Nanobody substitutions at a helical site on a Paenibacillus ubiquitin-like domain-containing protein

The site on this ubiquitin-like domain-containing protein, from an unclassified Paenibacillus, poses a mixed chemical problem. A helix and its neighboring strands and loops present hydrophobic side chains alongside polar groups and charges. A binder has to cover the former without leaving the latter cut off from water and unpaired.

Target sequence: MQSAIITFIINSGQTETVQDLEISLGITLKQLLVLLQTAYLLPEQHQFKCEFSATGEEWNSLEDGEMLSNVIFGDGSLIRIILI

Starting nanobody (VHH): EVQLLESGGGLVQAGDSLRLSCAASGRTDSIDTMGWFRQAPGKEREFVAAIVEFFGLTYYADSVKGRFTISRDNAKNTVYLQMNSLKPEDTAIYYCAAKSLDYDDDGYVPRPKEYWGQGTQVTVSS

Modelled complex:
């Protein structure tokens, strides 16, 4: 199962956290969100809007059931998570 | 089912160092993340540092970066917080925290459980 280094941009409205993480691409977004919560990188009990970008210039929605390998193909992609 | 016991707090002078310990006991094999939070009087609890097994990550709040170091003794299921160059603004109750990952039989939807210690007081006088 392939992995990639992904830049996470986590926006809570008042703060922005940026963290590079190596992620297995064989997981869904839902699984990834739980792992980020376990790591204290995301709060529990929130709704999230998630988007991905290969370059940081164009952003597309990322849904809970999406397998990361479907949209991410190598290092340097970004995932933006906005707490709502 | 997991108990966390902090130790090592105390009263020190600005510029001193202090080492906090947090021993985990019970069902510790499922613990993925251990970390430290702190709460100063009249302020909300804030993140200090974490060590995360799944991501192979250690990371710190900006306010302590370069002064504090989190480490783990795998044999003892104990994490440490080495606090150097302490400042009066580091005065707080420091809480150890842990999260475990329990997977269902399919391994598909993990359900994290969160555990907290009772806290240890650190007071830094000028």
């Amino acid at each position: 199962m392939q992995s990639a280094i992904i830049t996470f941009i986590i926006n809570s409205g008042q703060t922005e956290t940026v963290q590079d993480l190596e992620i297995s691409l064989g997981i869904t977004l839902k699984q990834l969100l739980v792992l980020l919560q376990t790591a204290y990188l995301l709060p529990e009990q929130h709704q999230f809007k998630c988007e991905f970008s290969a370059t940081g210039e164009e952003w597309n929605s990322l849904e809970d059931g999406e397998m990361l390998s479907n949209v991410i193909f190598g290092d340097g992609s970004l995932i933006r998570i906005i707490l709502i | 089912e997991v108990q966390l016991l902090e130790s090592g707090g105390g009263l020190v002078q600005a510029g001193d160092s202090l080492r906090l310990s947090c021993a985990a006991s019970g069902r510790t094999d499922s613990i993925d993340t251990m970390g430290w939070f702190r709460q100063a009087p009249g302020k909300e609890r804030e993140f200090v540092a974490a060590i995360v097994e799944f991501f192979g990550l250690t990371y710190y709040a900006d306010s302590v970066k370069g002064r504090f170091t989190i480490s783990r003794d795998n044999a003892k299921n104990t994490v440490y917080l080495q606090m150097n160059s302490l400042k009066p603004e580091d005065t707080a109750i420091y809480y150890c925290a842990a999260k475990s990952l329990d997977y269902d039989d399919d391994g598909y939807v993990p359900r994290p459980k969160e555990y907290w210690g009772q806290g240890t007081q650190v007071t830094v006088s000028s």

All structures and changes in binding described here are computed predictions, not measurements. Residues are numbered sequentially along each chain, not by an antibody convention. Each trial makes one substitution in the nanobody and is compared with the incumbent, the best design up to that point.

1. K99L, in CDR3, is predicted to be strongly deleterious. The original lysine hydrogen-bonds to the backbone of target Q37, lies against target T38 and Y40, and forms a salt bridge with target E44. Leucine keeps a hydrocarbon surface but can make neither polar interaction, which may account for the loss. The variant cannot be placed reliably on the target, and the starting design remains the incumbent.

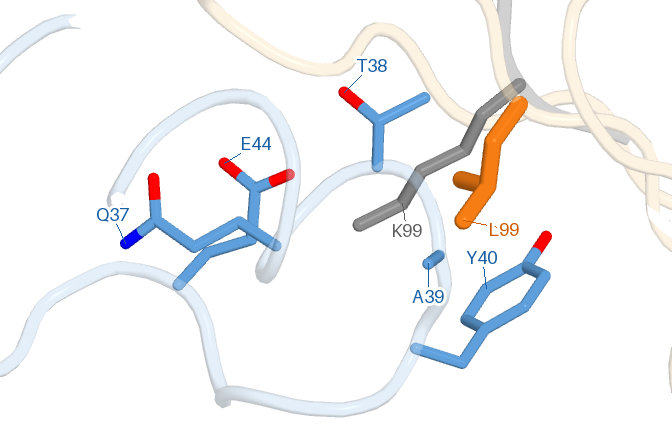
K99L is laid onto the earlier design's pose, with the old side chain in gray, the new one in orange, and target Q37, T38, A39, Y40 and E44 in blue. Only one of the repeated predictions is pictured each time, with dashes for its possible hydrogen bonds; the text goes by what most predictions agree on, which may be fewer bonds.

2. K99R is predicted to destabilize the complex. Arginine preserves the hydrogen bond to the target Q37 backbone and the contacts with target T38 and Y40, but here it touches target E44 without forming a salt bridge. Since the positive charge is conserved, the longer side chain and its broad guanidinium group probably fit this position less well. Lysine is retained.

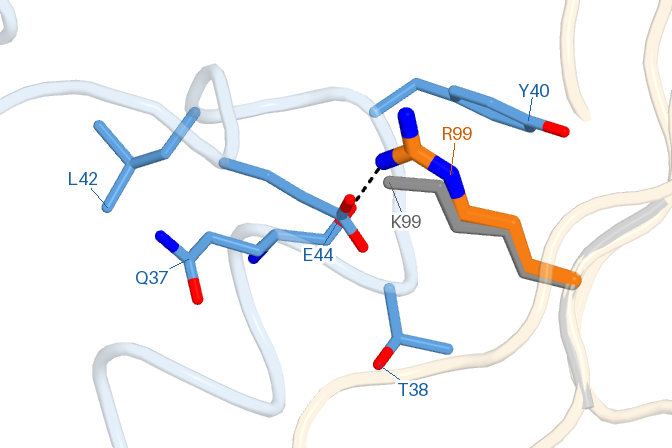
K99R is shown with target Q37, T38, Y40, L42 and E44.

3. With F54A, in CDR2, the nanobody is expected to be a weaker binder. Phenylalanine rests on L35 of the target helix, whereas alanine scarcely reaches it. A methyl group presumably shields too little of this hydrophobic side chain from water, and the substitution is dropped.

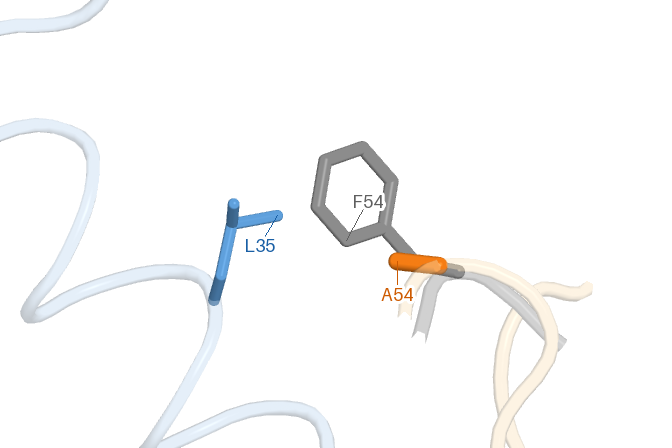
F54A is shown beside target L35.

4. K99I is predicted to be highly damaging. No dependable model of the complex emerges, so the new contacts are unknown. Like leucine, isoleucine lacks the amino group that links lysine to the target Q37 backbone and to target E44, which suggests that hydrocarbon alone is inadequate here. The incumbent stands.

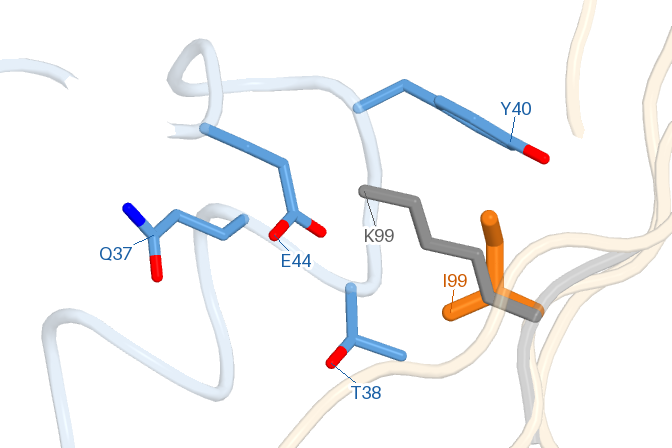
K99I is laid onto the earlier design's pose, near target Q37, T38, Y40 and E44.

5. T33N, in CDR1, is predicted to destabilize the complex severely. Threonine hydrogen-bonds to the backbone of target T38 and fits against target T38, A39 and Y40, where the helix gives way to a loop. The variant has no reliably modelled binding orientation. Asparagine can also donate hydrogen bonds, but its donor sits farther from the main chain and it lacks the methyl group, so the likely problem is geometry. Threonine stays.

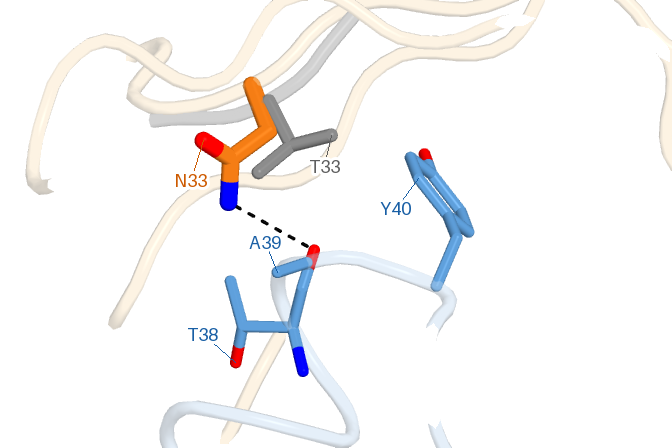
T33N is shown with target T38, A39 and Y40.

6. A98F, near the start of CDR3, is predicted to be deleterious. Alanine only grazes target Y40, and the much larger phenylalanine does no more. Elsewhere, binder E114 gains a hydrogen bond to that tyrosine. These contacts do not explain the decline, and the substitution is not kept.

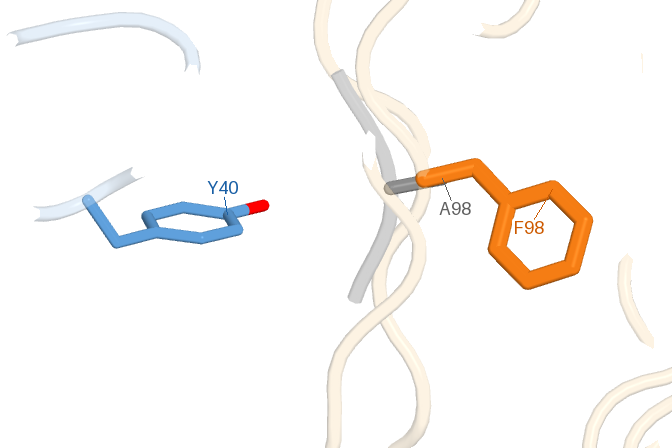
A98F is shown with target Y40.

7. The F54W variant is expected to be a weaker binder than the incumbent. Tryptophan contacts target L35 as phenylalanine does, and binder D32 gains a contact with target T38, so no lost interaction accounts for the result. The larger indole ring may simply match the local surface less closely. Phenylalanine is retained.

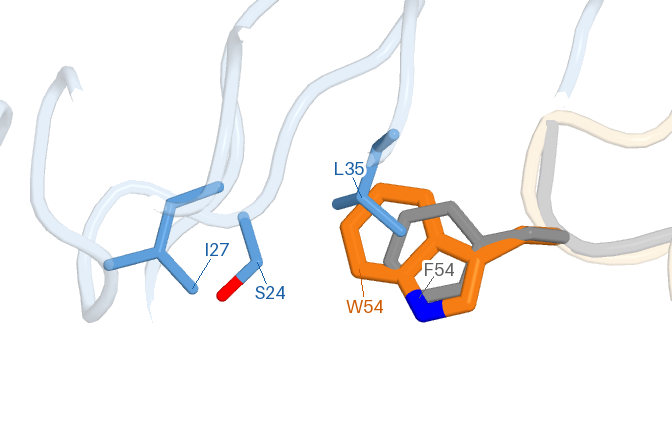
F54W is shown with target S24, I27 and L35.

8. A97W, at the base of CDR3, is predicted to be severely damaging. Alanine makes only marginal contact with target Y40, and with tryptophan the position of the nanobody on the target becomes uncertain. One plausible reading is that there is no room for a bulky ring where the loop leaves the framework. The starting design is still the incumbent.

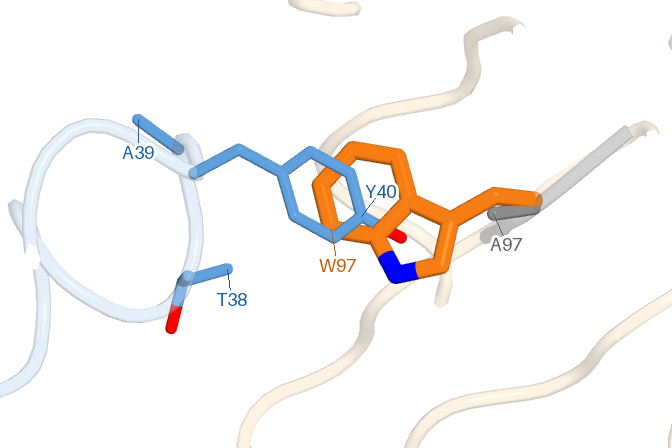
A97W is laid onto the earlier design's pose, near target T38, A39 and Y40.

9. P112T, in CDR3, is predicted to be beneficial. Proline makes a nonpolar contact with target V34, whereas threonine instead hydrogen-bonds to target T38, one helical turn along. Binder V109 also comes into contact with target K30. The gain may come from the new hydroxyl, from a loop freed of the proline ring's constraint, or from both. P112T is carried forward in the new incumbent.

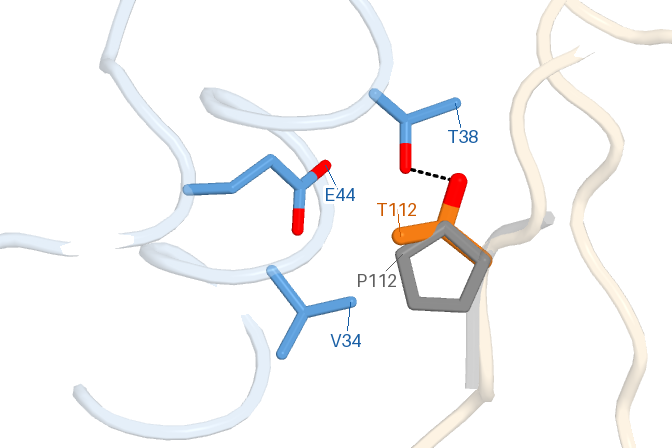
P112T is shown with target V34, T38 and E44.

10. K99R, now made in the design carrying P112T, is predicted to be strongly deleterious. Arginine reproduces the hydrogen bond to the target Q37 backbone, the contacts with target T38 and Y40 and, this time, the salt bridge with target E44. Binder V109 and T112 even add packing against target V34 and T38, respectively. The contacts leave the loss unexplained, but they indicate that a salt bridge is not enough for arginine to replace lysine, which stays.

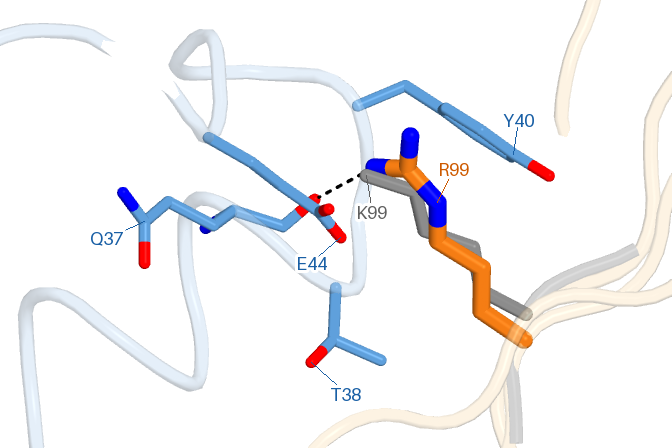
K99R is shown with target Q37, T38, Y40 and E44.

11. F54L is predicted to destabilize the complex. Leucine still meets target L35, and the backbone of binder A98 gains a hydrogen bond to target Y40, so the cause is not evident from the contacts. With alanine, tryptophan and leucine all falling short, the position appears to favor the particular size and flat shape of a phenyl ring. The incumbent is unchanged.

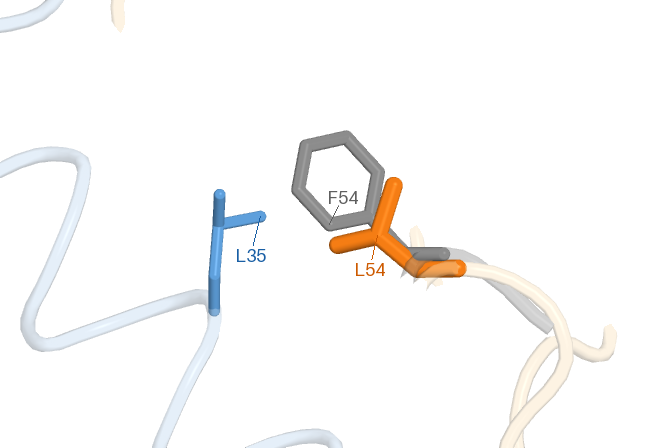
F54L is shown beside target L35.

12. L101A, in CDR3, is expected to give a much weaker binder. Leucine lies across target L35 and T38, while alanine holds no lasting contact with the target. Further along the loop, binder Y108 loses its backbone hydrogen bond to target Q31, and binder V109 and P110 part from target K30 and V34, respectively. New packing of binder Y108 against target Q31 and a hydrogen bond from binder T112 to target E44 do not compensate. Leucine seems to anchor the loop on the helix, and it is kept.

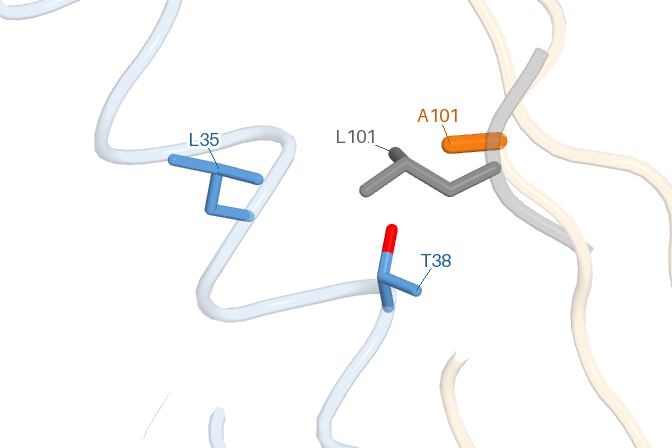
L101A is shown with target L35 and T38.

13. L57I, in CDR2, is predicted to be neutral. Leucine touches the target strand residues Q19 and L21, and isoleucine keeps only the latter contact. This suggests that a similarly sized aliphatic side chain against target L21 is sufficient, with the glutamine contact adding little. Lacking a clear advantage, the variant does not replace the incumbent.

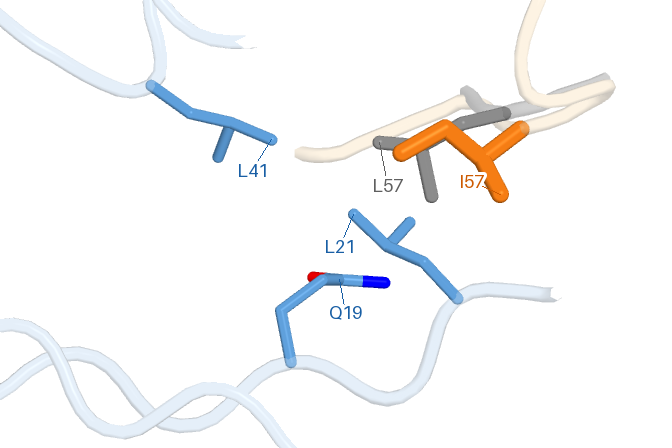
L57I is shown with target Q19, L21 and L41.

14. L57Y is predicted to be highly damaging. Whereas leucine sits against target Q19 and L21, the tyrosine variant yields no trustworthy arrangement of the two proteins. Given that isoleucine is tolerated, the long, rigid ring or its polar hydroxyl is probably hard to accommodate beside the target strand. Leucine remains.

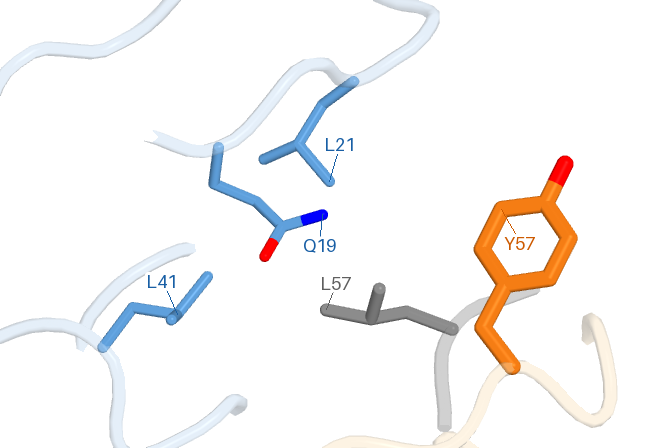
L57Y is laid onto the earlier design's pose, near target Q19, L21 and L41.

15. K99A is predicted to destabilize the complex greatly. The bound state cannot be modelled with confidence. Alanine removes both the amino group that engages target Q37 and E44 and most of the chain that lies along target T38 and Y40. Taken with the leucine, isoleucine and arginine results, this suggests a need for a compact positive group on a slender, flexible stem. Lysine is again retained.

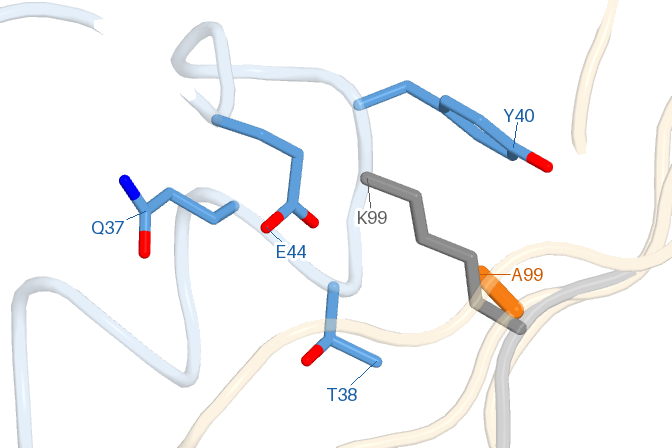
K99A is laid onto the earlier design's pose, near target Q37, T38, Y40 and E44.

16. S100T, in CDR3, is predicted to be advantageous. Serine and threonine both make only glancing contact with target T38, but binder E114 gains a hydrogen bond to target Y40. The β-branched threonine may act indirectly, by steadying the loop between binder K99 and L101. The same hydrogen bond appears with the deleterious A98F, so it does not guarantee a gain. S100T is carried forward.

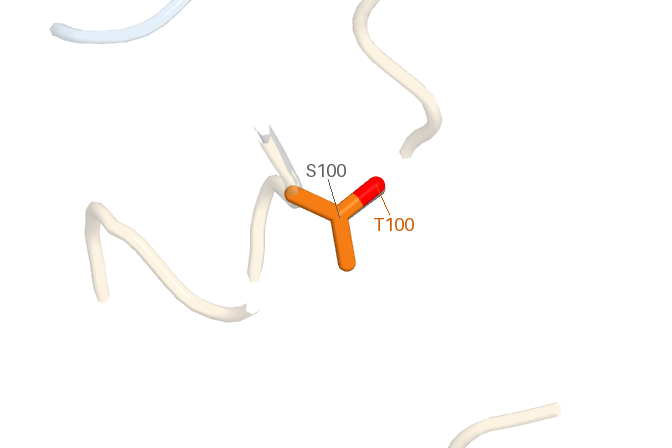
S100T is shown with no target residue close enough to be drawn.

The best design overall carries P112T and S100T. It is expected to be a much stronger binder than the starting nanobody, and its interface is modelled with confidence.

Final sequence: EVQLLESGGGLVQAGDSLRLSCAASGRTDSIDTMGWFRQAPGKEREFVAAIVEFFGLTYYADSVKGRFTISRDNAKNTVYLQMNSLKPEDTAIYYCAAKTLDYDDDGYVPRTKEYWGQGTQVTVSS

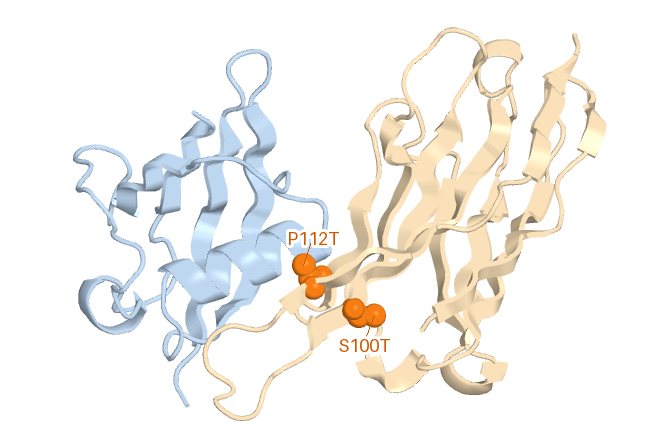
The whole final complex is shown with the target in pale blue, the binder in pale orange, and the side chains changed by S100T and P112T as orange spheres.

The predictions favor a binder that makes closely fitted polar contacts around the end of the target helix. Binder K99 is central, reaching both the target Q37 backbone and target E44, and neither arginine nor the aliphatic residues tried can replace it. Binder T33 supplies a short hydrogen-bond donor to the target T38 backbone, a role that asparagine does not appear to fill. Threonine is also preferred to proline at binder position 112, where it hydrogen-bonds to target T38, and to serine at binder position 100, where its effect is probably indirect.

Over the hydrophobic surface, the predictions favor side chains of matched size: leucine at binder position 101 across target L35 and T38, phenylalanine at binder position 54 on target L35, and leucine or isoleucine at binder position 57 against target L21. Binder F55 spans the nonpolar patch between strand and helix, and binder Y59 hydrogen-bonds to the backbone of target A39 and Y40, although no trial tests either. The predictions argue against trimming binder F54 or L101 to alanine, enlarging binder F54 to tryptophan, and placing bulky aromatic rings at binder positions 57, 97 or 98.